Antibody Fv variants against Oceanospirillales acetolactate synthase

The target is acetolactate synthase from Oceanospirillales: MPQFNLHLVARNTPGCLERILNTSRVRGFEIMNFSAKLDRNERYYQIDLAVNSQRSQQSLIMQLAKQYDIRELTPVKMKRMIRSVAI

The starting Fv, with VH and VL each numbered sequentially, is: VH: EVQLVESGGGLVQPGGSLRLSCAASGFTFSKADMNWVRQAPGKGLEWVGEITSKRKGATTHYAESVKGRFTISRDDSKNSLYLQMNSLKTEDTAVYYCARAEIVLVDDRIIQRGLDPWGQGTTVTVSS VL: DIVMTQTPLSLSVTPGQPASISCKSSQSLVSKNGNTLLNWVLQKPGQSPQRLIYEASKRSSGVPDRFSGSGSGTDFTLKISRVEAEDVGVYYCMQSLTDPTFGQGTKLEIK

Here is the predicted structure of the unmutated complex.
């Protein structure tokens, strides 16, 4: 099952975190990881969202773009695998 | 053709009130985040506030200098943005512009591209 | 708030010569997503502001290629390779990382 990783910047509005999670889940994206950190100005959240779904990443992005106070959204590249050295 | 046209400026005494309008055309106003920016005579640009699209909750946010005195609203059925200004001070004298926040979806990225377009401005003069 | 500082505040240029305007922000304008949220705006005499550059270096539609933006983090430059009479006006840098703030403006005049 494909995993998609997104980083979002969202304005700190009542219910913004809950709406992001609920929109993802009700549209068939299973939440694998979610973290939200409020910026020092307390007006914006930095959000990391990892989801699994057979649905397209673009379909989730289009839904998030239309329904929430999202200022930025960027798909995140997979982490580089750290190769173990023998010992 | 995207256009923003402000109106409602005029002369008002300190402590008075004034309501500005911004008529939008050429884009889907109901999906747009809108801003007010002002320019005092001979001075630079100062952001006044924003209102998000109705879908984003039509939430408002204001510069500290106007908070509690100014109210931004929108009427999507009329493609119109409003600025209600109360308890006006002489330092509120300025040309007031409405501007659209440009938010784009490109290559699966959502990006803020600043304010574009800007309206022509309407002049507010607060003096005794 | 993010303070934007422009230099010079006034610039007088012979037509056909280059011009350069500097903008410095009080904090990095690079978002966590790697976007640089710096804009350049021109206000021609008697006209409303118009966006020239977004994302530090990208020209808005219809902006001539003699305008170029560059910079990283906190230091940004707008260059005009060959100034024309129509380029006169006041140039503002503007950040959109947070609630917008503007530089003081740079007035460009023709000698």
């Amino acid at each position: 099952m494909p995993q998609f990783n997104l980083h979002l910047v969202a304005r700190n509005t009542p219910g913004c975190l809950e709406r992001i999670l609920n929109t993802s889940r009700v549209r068939g994206f299973e939440i694998m990881n979610f973290s939200a950190k409020l910026d020092r100005n307390e007006r914006y959240y930095q959000i990391d969202l990892a989801v699994n779904s057979q649905r397209s990443q673009q379909s989730l992005i289009m839904q998030l773009a239309k329904q929430y106070d999202i200022r930025e959204l960027t798909p995140v590249k997979m982490k580089r695998m750290i190769r173990s050295v023998a010992i | 053709e995207v256009q923003l046209v402000e109106s409602g400026g005029g002369l008002v005494q300190p402590g008075g009130s004034l309501r500005l309008s911004c008529a939008a055309s050429g884009f889907t106003f109901s999906k747009a985040d809108m801003n007010w920016v002002r320019q005092a005579p001979g001075k630079g640009l100062e952001w006044v506030g924003e209102i998000t699209s109705k879908r984003k909750g039509a939430t408002t946010h204001y510069a500290e200098s106007v908070k509690g005195r100014f109210t931004i609203s929108r009427d999507d059925s009329k493609n119109s943005l409003y600025l209600q200004m109360n308890s006006l001070k002489t330092e509120d004298t300025a040309v007031y512009y409405c501007a659209r926040a440009e938010i784009v979806l490109v290559d699966d990225r959502i990006i803020q591209r600043g304010l574009d377009p800007w309206g022509q401005g309407t002049t507010v003069t607060v003096s005794s | 708030d993010i303070v934007m500082t422009q230099t010079p505040l006034s610039l007088s240029v012979t037509p056909g010569q280059p011009a350069s305007i500097s903008c410095k922000s009080s904090q990095s304008l690079v978002s966590k997503n790697g976007n640089t949220l710096l804009n350049w705006v021109l206000q021609k005499p008697g006209q409303s502001p118009q966006r020239l550059i977004y994302e530090a270096s990208k020209r808005s539609s219809g902006v001539p290629d003699r305008f170029s933006g560059s910079g990283s983090g906190t230091d940004f430059t707008l260059k005009i390779s060959r100034v024309e009479a129509e380029d006169v006006g006041v140039y503002y840098c503007m950040q959109s990382l947070t609630d917008p703030t503007f530089g003081q403006g740079t007035k460009l005049e023709i000698k």

Every structure and binding outcome described here comes from computation, not measurement.

Round 1 makes the change VH D108P, which is predicted to impair binding severely. The aspartate in CDR-H3 rests against target I61 and P75, and with proline the complex cannot be modelled reliably. Proline restricts the backbone and may distort the loop here.

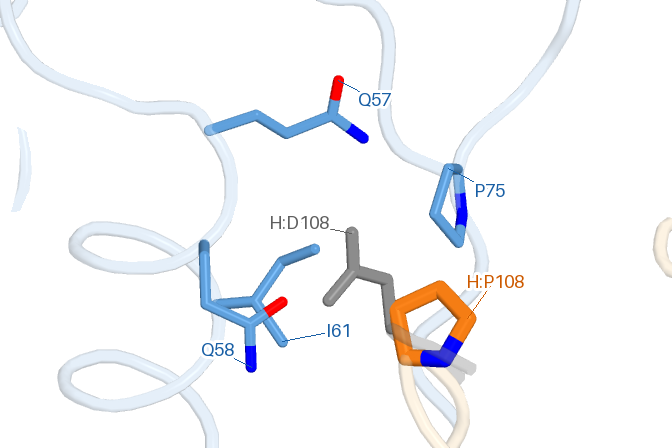
VH D108P near target I61 and P75, with the old side chain in gray, the new one in orange and target residues in blue. The close-ups each come from a single predicted structure, whose polar contacts are dashed; a bond that most other predictions lack is treated as absent in the text.

Round 2 tries VH E50F/T52K, a pair strongly disfavored by the calculation. In CDR-H2, E50 forms a salt bridge with target R11, and T52 grazes target D69. The variant has no dependable pose. Removing an acid and adding a base near an arginine could be costly, but the two effects cannot be separated.

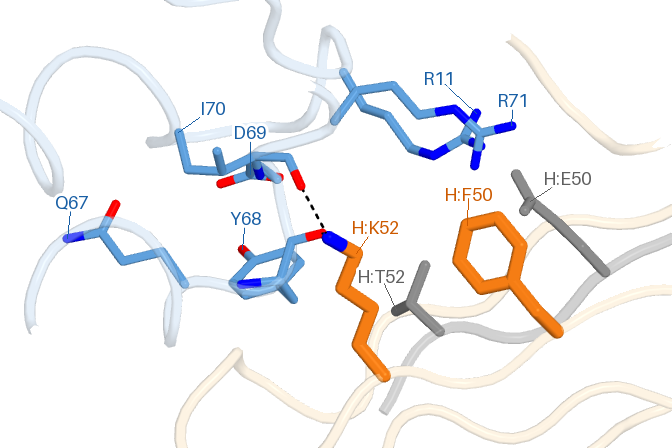
VH E50F/T52K with target R11, D69 and R71.

In round 3, VL D99T is expected to reduce affinity sharply. This CDR-L3 aspartate makes salt bridges with target R11 and R43. Neutral threonine cannot replace that charge pairing, which probably explains why no convincing complex emerges.

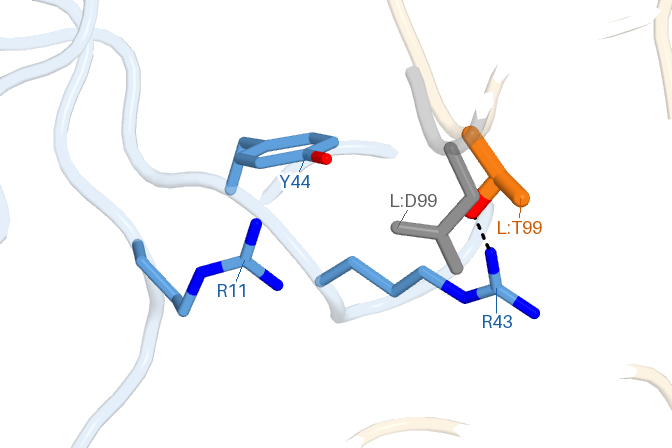
VL D99T beside target R11, R43 and Y44.

Round 4, VL N33R, is predicted to be highly deleterious. The CDR-L1 asparagine lies against target H7 and T74 and hydrogen-bonds to the latter. Arginine leaves the binding mode uncertain, perhaps because a long, charged side chain does not fit where a small amide does.

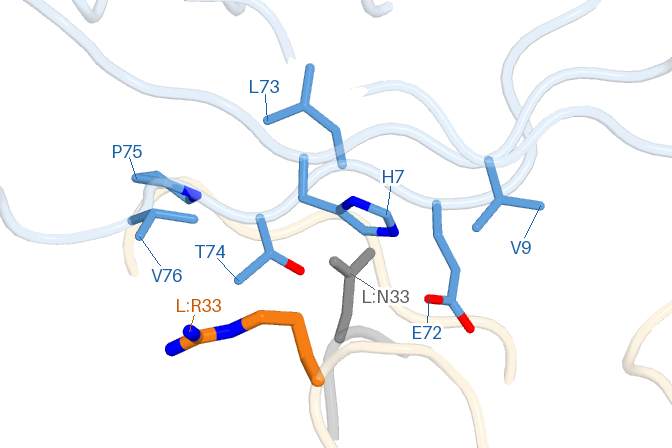
VL N33R among target H7, E72 and T74.

Round 5 introduces VL Q27G and is predicted to be neutral. The CDR-L1 glutamine only brushes target R40, and glycine makes no lasting contact, so there seems little to lose. The starting design remains the running best.

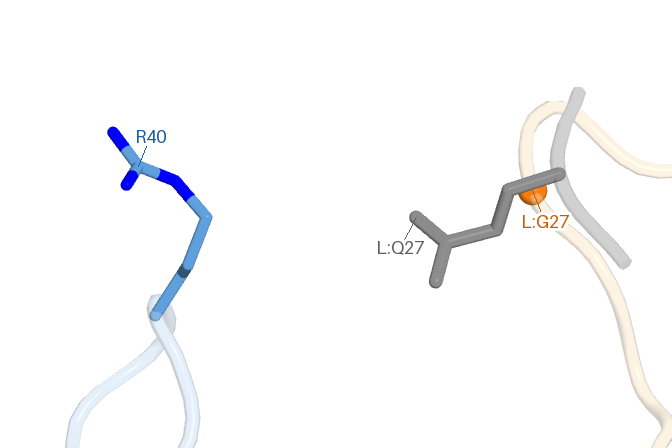
VL Q27G and target R40.

VH I110W, in round 6, is expected to hurt badly. The CDR-H3 isoleucine nestles against target A65, E72 and L73, and its backbone hydrogen-bonds to that of L73. Tryptophan gives no trustworthy pose; its bulk may hold the two backbones apart.

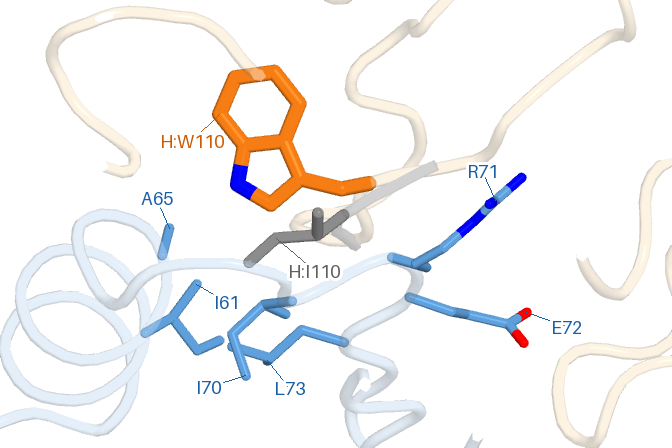
VH I110W with target A65, E72 and L73.

Round 7 tests VH E50W, which the calculation strongly disfavors. Tryptophan cannot keep the salt bridge to target R11, and the Fv is no longer placed with confidence. As in round 2, an aromatic ring replaces the acid, so lost charge, crowding or both could be responsible.

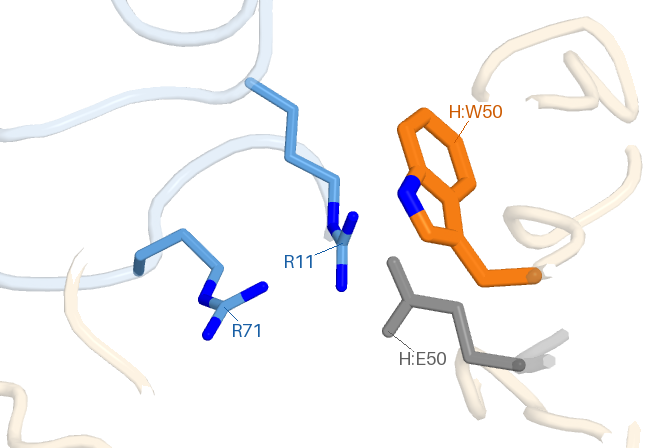
VH E50W near target R11 and R71.

In round 8, VL N33K is predicted to impair binding greatly. Lysine replaces the amide that bonds to target T74 and, like arginine, yields no reliable complex. Long cations appear poorly suited to this site.

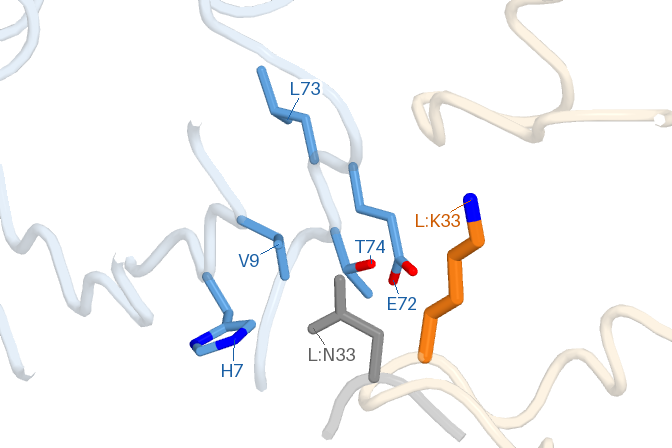
VL N33K alongside target H7, E72 and T74.

Round 9, VH Q112P, is predicted to improve binding greatly. The CDR-H3 glutamine lies against target R71, whereas proline meets target E72, and VH D108 loses its contact with target P75. These shifts alone do not explain so large a gain; proline may hold the loop in a shape that suits the target strand. This variant becomes the running best.

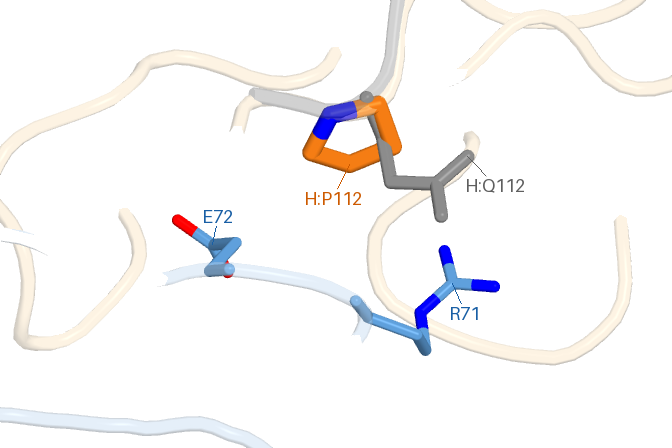
VH Q112P beside target R71 and E72.

Round 10 adds VL N33D, which is expected to reduce affinity. In the running best, the asparagine touches target H7, E72 and T74 and hydrogen-bonds to T74. Aspartate bonds to H7 and to both the side chain and backbone of T74, but it brings a negative charge close to E72. That repulsion plausibly outweighs the added hydrogen bonds, and the change is dropped.

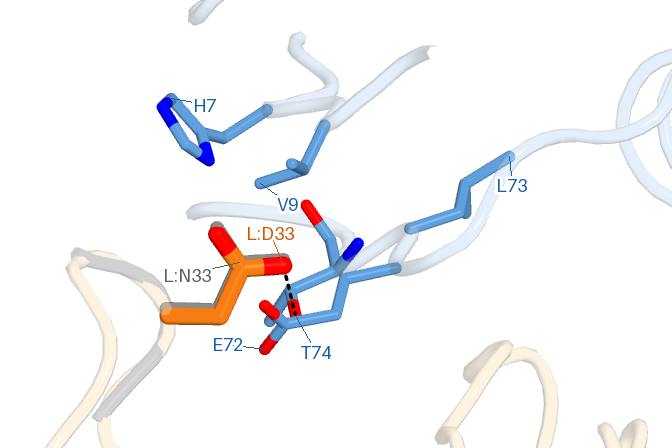
VL N33D with target H7, E72 and T74.

Round 11 combines VH K56Y/R109F and is favored by the calculation. In CDR-H2, K56 contacts target Y68 and D69 but sits near the like charge of target R11. Tyrosine keeps those contacts, removes the charge and reaches target R19. In CDR-H3, phenylalanine retains the arginine's contact with target T74 and adds P75.

Elsewhere, VH S53 and R55 settle against target Y68, and VH I103 against target R71. VH E50 loses its salt bridge to target R11, VH T59 its contact with target T13, and VH H61 its hydrogen bond to target R43. Broader packing seems to repay these losses, though this round cannot assign credit to either change. Both join the running best.

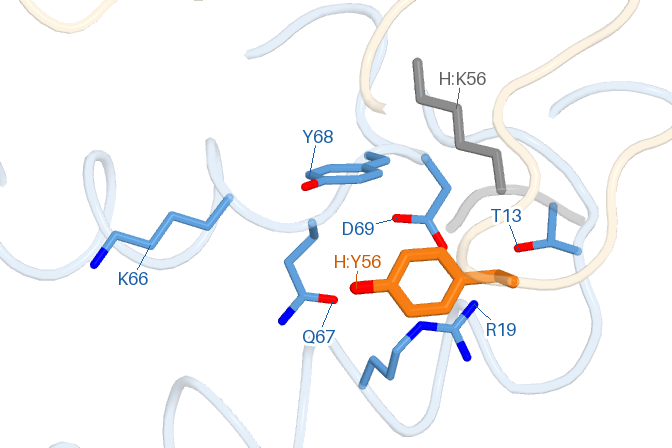
VH K56Y with target R19, Y68 and D69, the old binder laid onto the new pose.

Round 12 makes VH Y56K/VL T98S, predicted to be very deleterious. The restored lysine still touches target Y68 and D69 but not R19. In CDR-L3, serine skims target N41, Y44 and R71, where threonine has no stable contact. The earlier interactions of VH E50, T59 and H61 return, while VH K31, S53 and R55 all leave target Y68, apparently a poor trade.

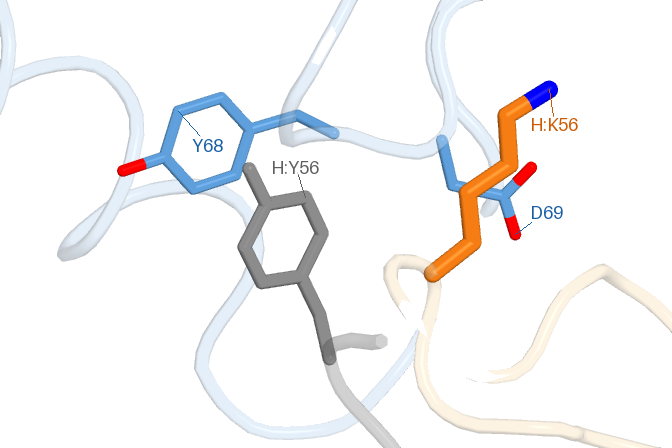
VH Y56K with target Y68 and D69, the old binder superposed on the new pose.

In round 13, VH Y56K alone is expected to reduce affinity sharply. Of the tyrosine's partners, lysine keeps only target Y68, from which VH K31, S53 and R55 again withdraw. Regaining the salt bridge between VH E50 and target R11 does not compensate. This isolates the tyrosine as important, probably for seating its neighbors as well as for its own contacts, and gives no sign that VH F109 helps by itself.

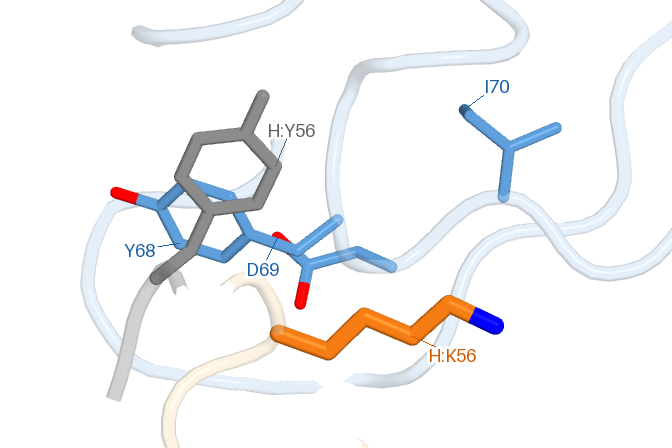
VH Y56K near target Y68, D69 and I70, the old binder overlaid on the new pose.

Round 14, VH Y56K/D108L, is expected to hurt. Lysine again keeps only target Y68, while leucine touches target Q58 and I61 just as the aspartate does. VH S53 leaves target Y68, and VH E50 and H61 recover their polar bonds. The setback is smaller than with Y56K alone, so leucine may offset part of it, perhaps by better matching the nonpolar target I61. Neither change is kept.

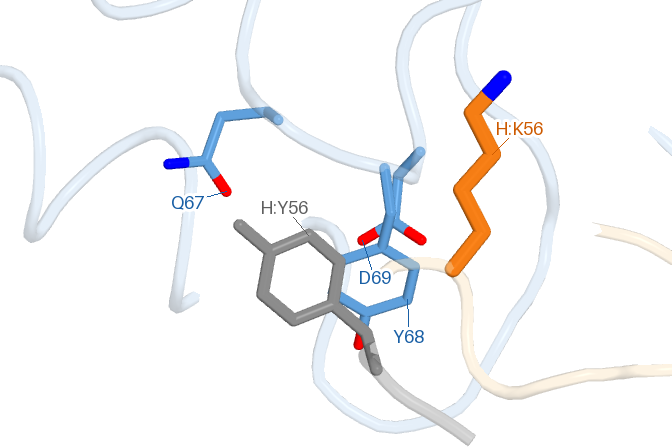
VH Y56K beside target Q67, Y68 and D69, the old binder laid onto the new pose.

Round 15 tries VH L105Y, which is strongly disfavored by the calculation. The CDR-H3 leucine makes only glancing contact with target I61, M62 and A65, yet tyrosine produces no credible pose. Such light contacts do not account for the loss, although a larger ring might crowd the helix or disturb the loop.

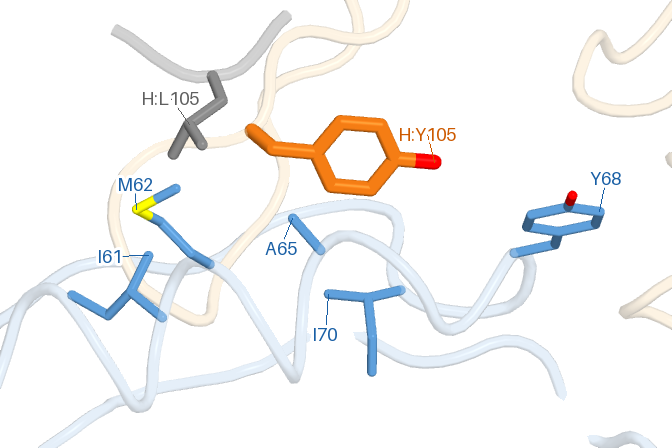
VH L105Y with target I61, M62 and A65, the variant laid onto the earlier design's pose.

VL D99E, in round 16, is predicted to impair binding. Glutamate preserves the salt bridge to target R43 and also presses against that residue, while VH H61 gains a hydrogen bond to it. The contacts leave the result unexplained, but together with round 3 it suggests that both charge and length matter. Aspartate stays.

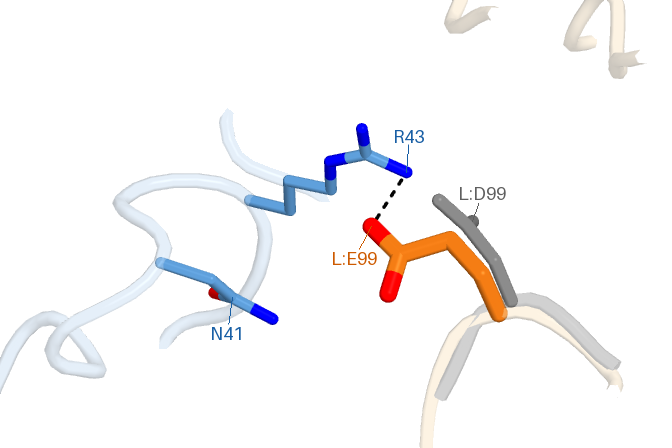
VL D99E near target N41 and R43.

Round 17 introduces VL L37Y and is expected to enhance affinity. The CDR-L1 leucine scarcely reaches target E72, whereas tyrosine hydrogen-bonds to it, and VL N33 now does too. Contacts of VH I110 with target I70 and VL K32 with target Q46 disappear, as does a bond from VL N33 to the backbone of target H7. Surrounding the carboxylate with neutral donors appears to be worth more, and the change enters the running best.

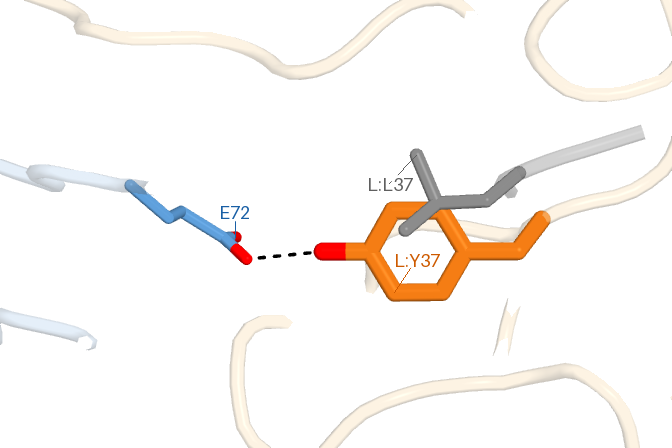
VL L37Y and target E72.

In round 18, VH R55W is predicted to be deleterious. Both arginine and tryptophan lie against target Y68 from CDR-H2, so the ring gains no new partner and the contacts offer no clear reason for the decline. Arginine is retained.

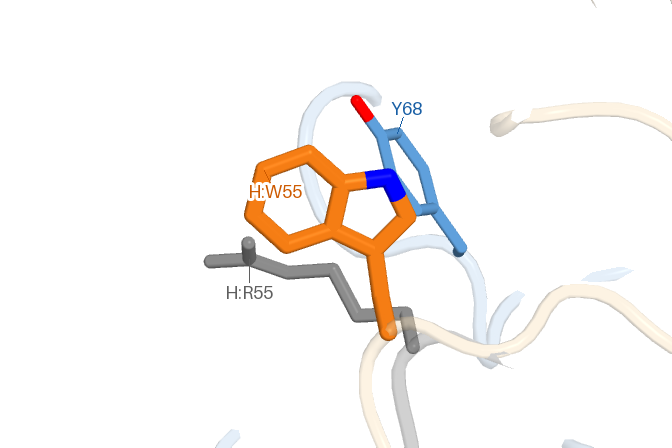
VH R55W beside target Y68.

The overall best is the round 17 design, which carries VH K56Y/R109F/Q112P and VL L37Y. Its interface is modelled with confidence, and it is predicted to bind far better than the start. Its sequence is: VH: EVQLVESGGGLVQPGGSLRLSCAASGFTFSKADMNWVRQAPGKGLEWVGEITSKRYGATTHYAESVKGRFTISRDDSKNSLYLQMNSLKTEDTAVYYCARAEIVLVDDFIIPRGLDPWGQGTTVTVSS VL: DIVMTQTPLSLSVTPGQPASISCKSSQSLVSKNGNTYLNWVLQKPGQSPQRLIYEASKRSSGVPDRFSGSGSGTDFTLKISRVEAEDVGVYYCMQSLTDPTFGQGTKLEIK

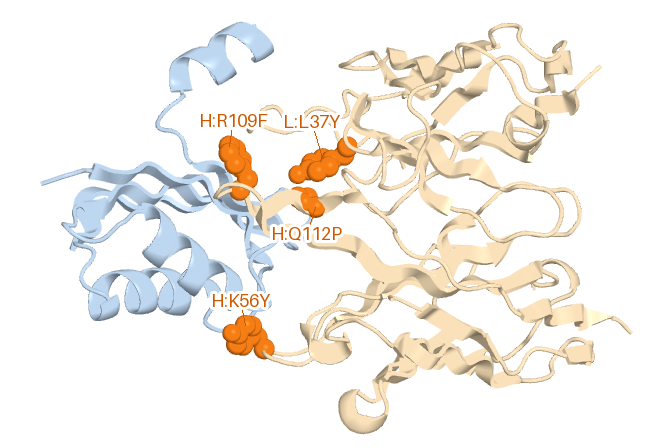
The whole final complex, with the target in pale blue, the binder in pale orange and side chains that differ from the start as orange spheres.

The predictions favor a binder that lays CDR-H3 along target residues R71 to P75, with isoleucine at VH 110 pairing its backbone with target L73 and proline at VH 112. Phenylalanine at VH 109 is compatible, though its own benefit is unproven. Around target Y68 and R19, they favor tyrosine at VH 56 with arginine kept at VH 55. Target E72 is best met by neutral hydrogen-bond donors, namely VL N33, N35 and Y37. The target's arginines take short acids: VL D99 pairs with R43, and in the final model VH D33 pairs with R11.

The calculations argue against charged residues at VL 33, threonine or glutamate at VL 99, lysine at VH 56, proline at VH 108, and large aromatics at VH 50, 55, 105 and 110. Where they favor added bulk, it reaches a partner that the old side chain missed or only grazed.